The site on this Variovorax endopeptidase poses a problem of mixed chemistry. Its helices display aromatic and aliphatic side chains among arginines and carboxylates, so a binder must cover nonpolar surface while accommodating the charges beside it. Here the binder is a 90-residue minibinder that presents two helices to the site. All structures are computed, and all outcomes come from a prediction model's scoring of the interface rather than from experiment.

Target sequence: MPSVGPDQQAARDEAKKRQAQAARDEIDELLWLMSDPRGRRFMWRRLTDAGVYQSSFVPGDFSLTAFNEGRRNTGLRLISLLTEHCPARFSEMQKEARTYERRNNGSGGTAGGQ

Starting binder: MEEEKVDLSKLSSEELKEYFKEKSNGEYDEFIDYLFDDEFGFSSTEEAYEYVYFRLLRAAIRLSKYNGDPDFDKIDDLFDKLEDIFIENL

This is the structural model for those sequences.
Amino acid sequence: MPSVGPDQQAARDEAKKRQAQAARDEIDELLWLMSDPRGRRFMWRRLTDAGVYQSSFVPGDFSLTAFNEGRRNTGLRLISLLTEHCPARFSEMQKEARTYERRNNGSGGTAGGQ
Amino acid sequence: MEEEKVDLSKLSSEELKEYFKEKSNGEYDEFIDYLFDDEFGFSSTEEAYEYVYFRLLRAAIRLSKYNGDPDFDKIDDLFDKLEDIFIENL
Repeated sequence: MPSVGPDQQAARDEAKKRQAQAARDEIDELLWLMSDPRGRRFMWRRLTDAGVYQSSFVPGDFSLTAFNEGRRNTGLRLISLLTEHCPARFSEMQKEARTYERRNNGSGGTAGGQ
Repeated sequence: MEEEKVDLSKLSSEELKEYFKEKSNGEYDEFIDYLFDDEFGFSSTEEAYEYVYFRLLRAAIRLSKYNGDPDFDKIDDLFDKLEDIFIENL
């Protein structure tokens, strides 16, 4: 019965190959997105909407609290990918967001570059 | 006419696809077909949301990369609808 072991191993090897390719594709897509200012603004919106900078807890609503935890986790996974694969672009995105927020709030416009 | 909550984690990929199309009033059928082209299963609503979220993100990035002219506002609207559908059924 030696054919059972080699055939099963080949199938596992192919599944691992497809997973590795999918992971590489995801990284390539992320790099492409982060190379463009509009892509960086879109990503910033995904992170802030995911709620990574706020509490997930909703008093008296366990289901929504659990959902907010899952939503925040999507943002944390994105941050992990950004810091691992394109940290310079991630920093660039954060600078752009701070500049945009200062100009929109009217408190930081034209403040001498600092 | 039953407007009760639906446990989205219990739906097959085909059932979830049809539900999303109905809730979107047909506005995003082509995108939804692209989004739900694989079989999947989940143990919780949060798991289902995370999976669909990343598929939507990947689909949006791929279509933008392929076409070279992304409509990020439309994609943002899809993310809002996704969240609304899941929260509505909690």

Each step alters the parent sequence, meaning the best design up to that point, and is compared with it. Changes always refer to binder residues.

## Step 1: Positions 50, 65, 72 and 87

With E50W, K65Y, F72I and I87W, predicted affinity falls sharply. In the parent, binder F72 rests against target L33, R38, G39 and F42, and binder E50 pairs with target R77. The variant cannot be placed reliably, so losing the ring and the charge is only a possible explanation.

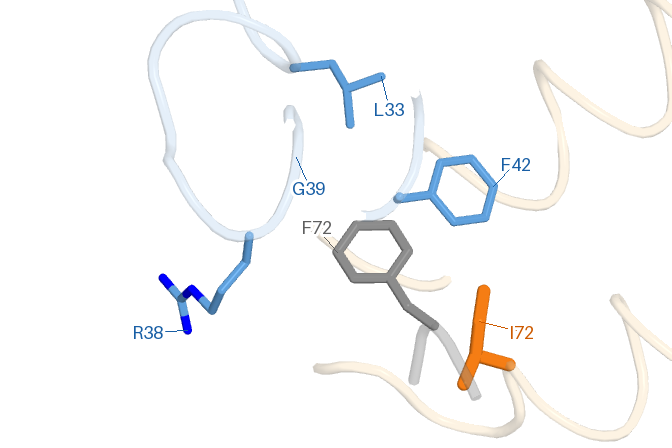
F72I beside target L33, R38, G39 and F42, with the old side chain gray, the new one orange and target residues blue. Dashes in these pictures mark polar contacts in a single prediction; some don't hold up in repeat predictions, and the text doesn't count them.

## Step 2: Positions 53, 58, 62 and 64

The combination Y53R, R58E, R62Q and S64V comes out far behind in the prediction. Replacing the binder's arginines removes salt bridges to target D25 and E29. The new R53 hydrogen-bonds to target T74 but gives up the tyrosine's contact with target L78. Both charge pairing and nonpolar packing appear to suffer.

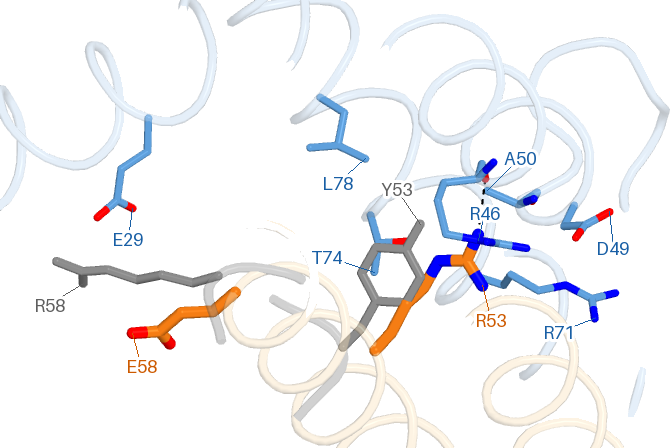
Y53R and R58E, with target residues including E29, R46, T74 and L78.

## Step 3: Positions 46, 64 and 79

After E46S, S64T and F79L, predicted affinity is essentially unchanged, and the parent sequence stays. Binder S46 gains a hydrogen bond to the backbone of target A66, while binder T64 only grazes target W32. Leucine at 79 still meets target F42 and R46. Small gains and losses may cancel.

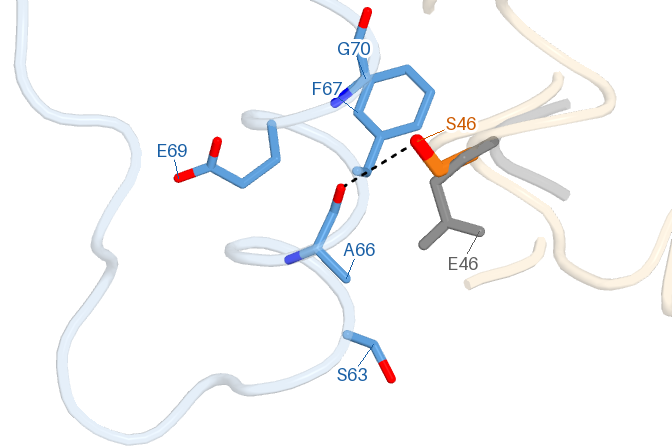
E46S near target A66, F67 and G70.

## Step 4: Three tyrosines

R58Y, R62Y and D76Y give a much lower predicted affinity. The binder loses its salt bridges to target D25 and E29, and those from D76 to target R45 and R46. The new Y76 still lies against target F42 and R45, but ring packing seems a poor substitute for this set of ion pairs.

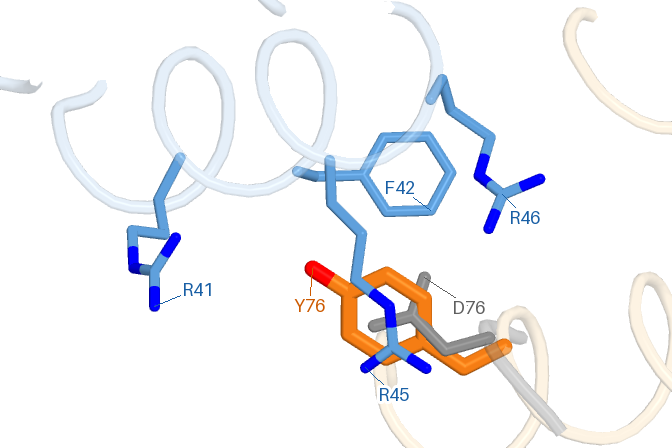
D76Y among target R41, F42, R45 and R46.

## Step 5: Positions 50, 57 and 90

With E50D, L57I and L90V, predicted affinity rises, and this variant becomes the parent sequence. The shorter D50 keeps the salt bridge to target R77 and adds a hydrogen bond to target T74. Isoleucine at 57 trades target F42 for M43, R46 and L78, while valine at 90 retains target S63, L64 and F67.

The binder's unchanged Y53 also gains contact with target R46 and A50, including a hydrogen bond to the R46 backbone. A closer fit along this helix is a reasonable inference, although no single change can take the credit.

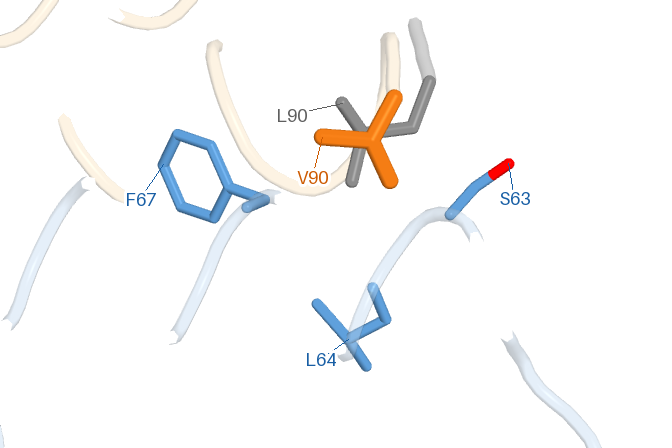
L90V beside target S63, L64 and F67.

## Step 6: Positions 50, 53 and 83

The variant carrying D50E, Y53E and E83Q is far inferior by the score. Glutamate at 53 keeps only target T74, leaving R46, A50 and L78. Binder Q83 hydrogen-bonds to target R71 in place of a salt bridge. Since binder E50 still pairs with target R77, the missing ring and the neutralized position 83 are plausible causes.

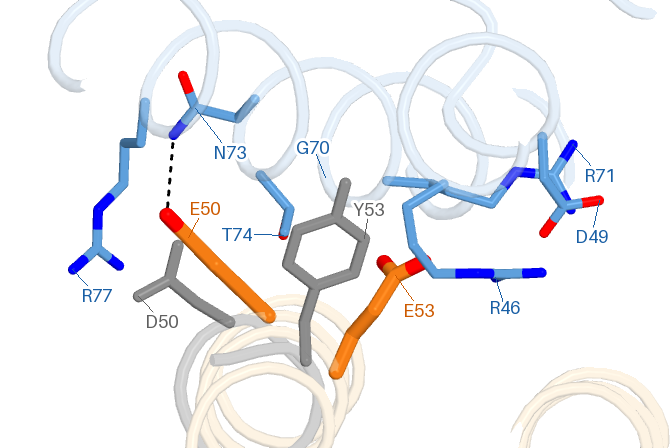
Y53E and D50E, with target residues including R46, N73, T74 and R77.

## Step 7: Positions 50, 62 and 83

When D50L, R62D and E83H are made together, predicted affinity falls steeply. They remove the carboxylates that pair with target R77 and R71 and introduce one near target E29. Poorer charge matching is a likely reason, but the model offers no dependable arrangement to inspect.

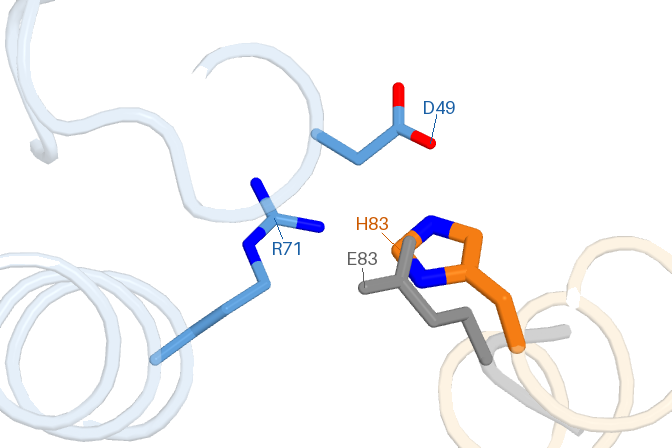
E83H with target D49 and R71.

## Step 8: Positions 49, 64 and 69

Y49F, S64L and D69K leave the design far behind in the prediction. Without its hydroxyl, binder residue 49 keeps target F67 and R71 but loses T74. Binder L64 still meets target W32, and position 69 has no stable partner before or after. Binder F72 also loses target L33, yet these modest shifts hardly explain so large a drop.

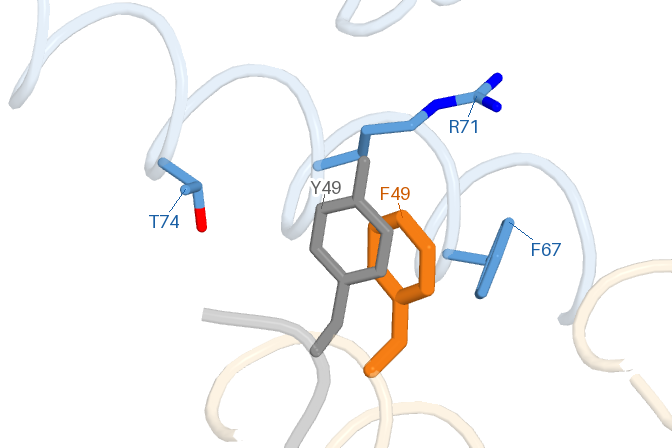
Y49F beside target F67, R71 and T74.

## Step 9: Positions 53, 61, 65 and 79

For Y53D, I61K, K65A and F79Y, predicted affinity is much lower. Aspartate at 53 reaches only target T74, lysine at 61 loses target L33, and alanine at 65 no longer meets target W32. Position 79 stays against target R46. The pattern suggests a cost for replacing nonpolar packing groups with charged or very short ones.

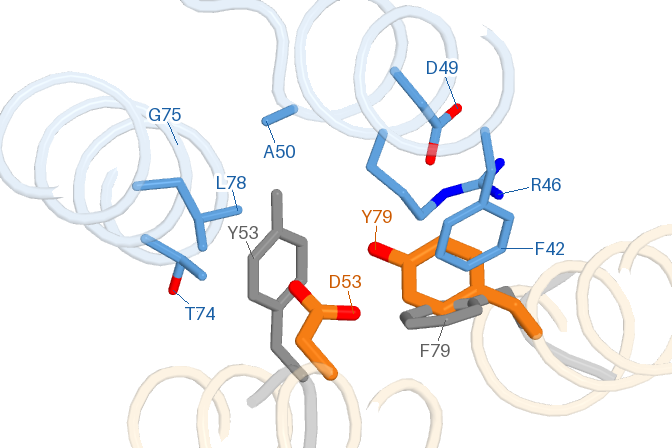
Y53D and F79Y, with target residues including F42, R46, T74 and L78.

## Step 10: Positions 58, 65, 72 and 79

Together, R58S, K65F, F72N and F79Y prove markedly inferior by the score. Serine cannot reproduce the salt bridge that binder R58 makes to target E26 in this parent, and polar asparagine seems ill suited to the patch around target L33 and F42. As in step 1, a variant lacking binder F72 has no reliable placement, though both variants also put a ring at 65.

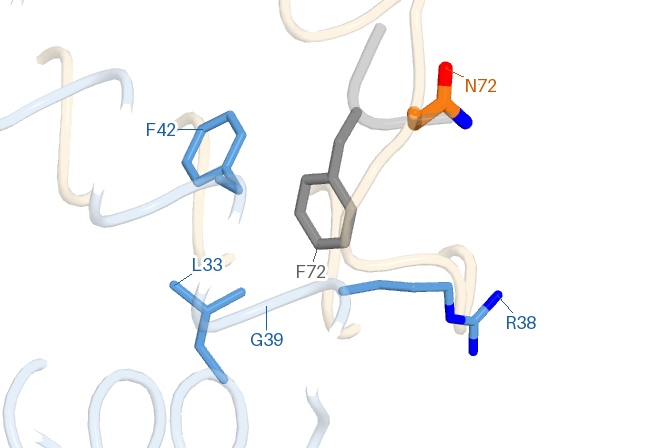
F72N with target L33, R38, G39 and F42.

## Step 11: Positions 46, 61 and 62

E46P, I61T and R62K come out about level in the prediction and are not carried forward. Threonine at 61 keeps target E29 and W32 but loses L33, and proline at 46 only brushes target G70. Binder K62 forms a salt bridge with target E29, which may offset the lost packing.

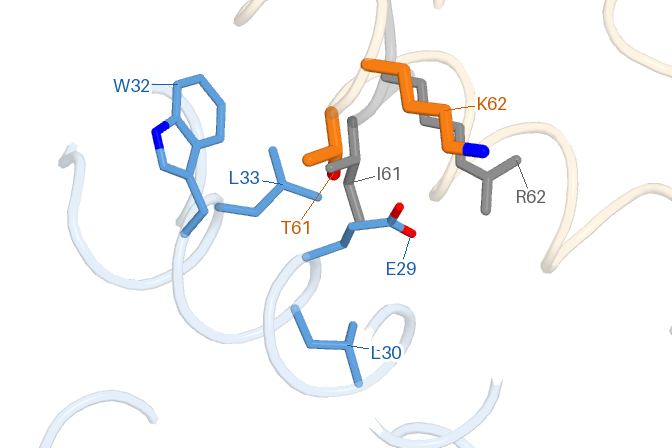
I61T and R62K near target E29, L30, W32 and L33.

## Step 12: Positions 49, 50 and 57

On introducing Y49H, D50F and I57V, predicted affinity falls a long way. Phenylalanine at 50 lies against target T74 and R77 without the aspartate's hydrogen bond or salt bridge, and binder H49 loses target T74. Valine, one carbon smaller than isoleucine, merely skims target L33, F42 and M43. The region remodelled in step 5 appears to loosen.

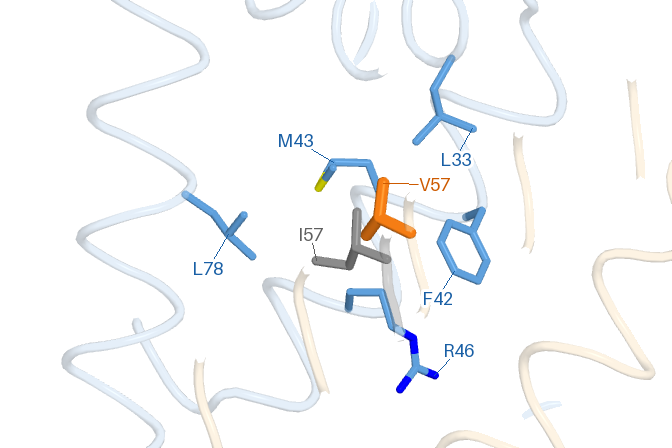
I57V among target L33, F42, M43, R46 and L78.

## Step 13: Positions 62, 76 and 90

With R62K, D76Q and V90Y, predicted affinity is lower. Glutamine at 76 exchanges salt bridges to target R45 and R46 for hydrogen bonds to target R46 and D49, and leaves target F42. Binder Y90 contacts target A66 instead of L64, while binder K62 scarcely reaches target E29. A neutral amide probably complements the adjacent arginines less well than a carboxylate does.

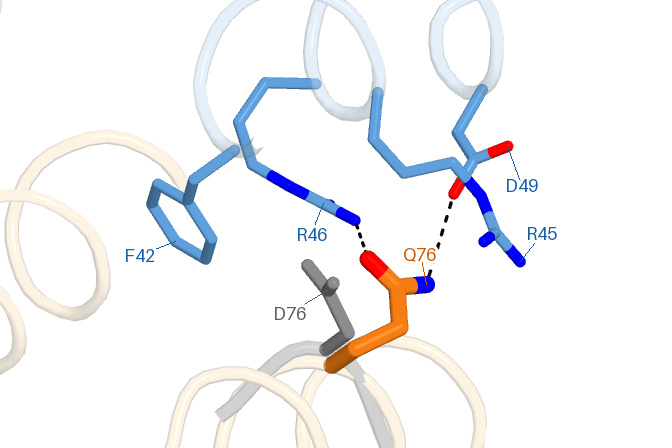
D76Q beside target F42, R45, R46 and D49.

## Step 14: Positions 61, 65 and 83

The set I61H, K65L and E83Y comes out behind by a wide margin in the prediction. Binder H61 loses target L33, binder L65 loses target W32, and binder Y83 hydrogen-bonds to target R71 without pairing its charge. Binder I57 also shifts away from target M43, R46 and L78, suggesting a disturbance beyond the changed positions.

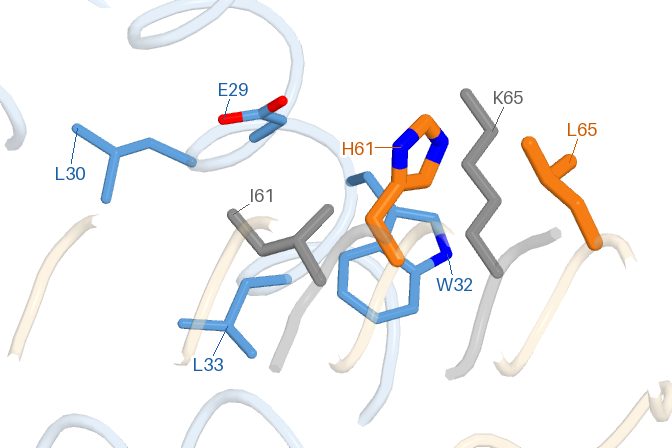
I61H and K65L with target E29, L30, W32 and L33.

## Step 15: Positions 53, 64 and 79

Following Y53D, S64P and F79L, predicted affinity falls. Aspartate at 53 retains only a glancing contact with target T74, and binder D50 loses its hydrogen bond to that residue. Proline at 64 leaves target W32 and may strain its own helix. Leucine at 79 meets target F42 and R46, as in the neutral step 3, so it is a less likely cause.

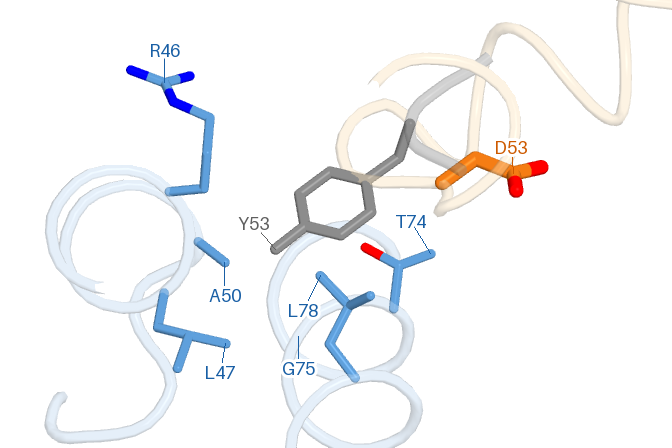
Y53D, with target residues including R46, A50, T74 and L78.

## Step 16: Positions 53, 56, 58 and 62

The variant with Y53F, L56T, R58D and R62K comes out ahead in the prediction, and all four changes are kept. Phenylalanine at 53 gives up the backbone hydrogen bond and the contact with target A50, but still covers target R46, T74 and L78. This suggests that the ring matters more than the hydroxyl.

Binder K62 pairs with target E29, whereas binder D58 brings a like charge near it, and binder T56 only grazes target F42. The contacts do not fully explain the gain, especially as R62K also appears in the neutral step 11 and the unfavorable step 13.

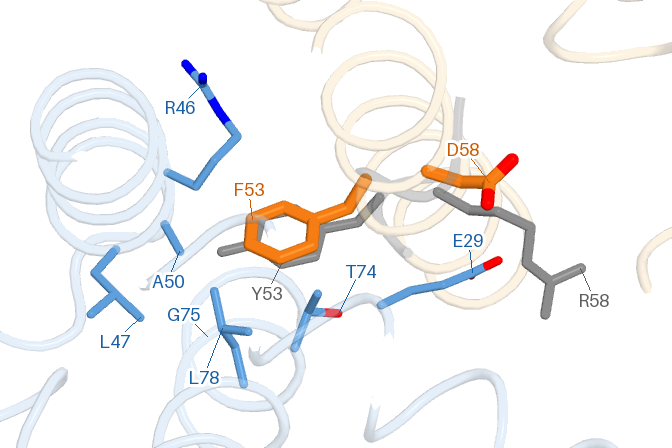
Y53F and R58D, with target residues including E29, R46, T74 and L78.

## What this target wants

The design from step 16 is the best overall, with a predicted affinity far higher than that of the starting binder. It carries E50D, Y53F, L56T, L57I, R58D, R62K and L90V.

Final binder: MEEEKVDLSKLSSEELKEYFKEKSNGEYDEFIDYLFDDEFGFSSTEEAYDYVFFRTIDAAIKLSKYNGDPDFDKIDDLFDKLEDIFIENV

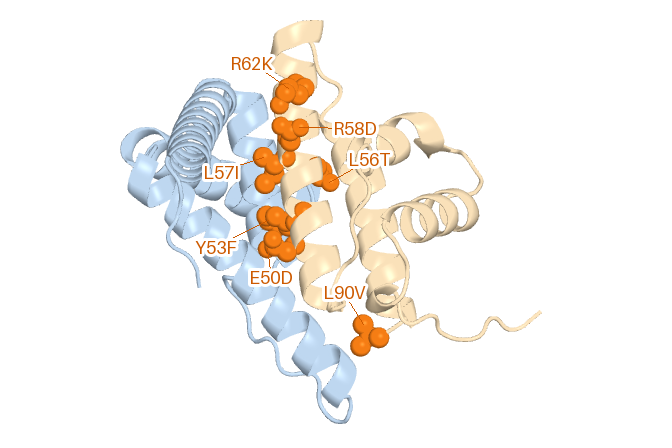
The final complex, with the target pale blue, the binder pale orange and side chains that differ from the start as orange spheres.

Because every step combines changes, preferences at single positions remain inferences. The predictions favor a nonpolar center, with an aromatic ring at binder position 53 and isoleucine at 57 covering target M43, R46, T74 and L78, supported by the binder's unvaried F54. On one side, binder I61 and F72 cover the patch around target L33 and F42, while binder S64 and K65 lie against target W32. On the other, binder Y49, F86, I87 and a compact aliphatic residue at 90 gather around target F67.

Around this packing, the predictions favor carboxylates facing the target's arginines: binder D50 with R77, binder D76 with R45 and R46, and binder E83 with R71. A basic residue at binder position 62 can pair with target E29, while a positive charge at 58 appears dispensable. Position 46 seems tolerant of substitution.

The predictions disfavor designs that put a charged residue at 53, remove the ring at 72, place lysine or histidine at 61, or neutralize the acids at 50, 76 and 83. Every variant that adds an aromatic ring at a new position also falls behind. What they favor is closely fitted nonpolar side chains, bordered by acids that meet the target's arginines.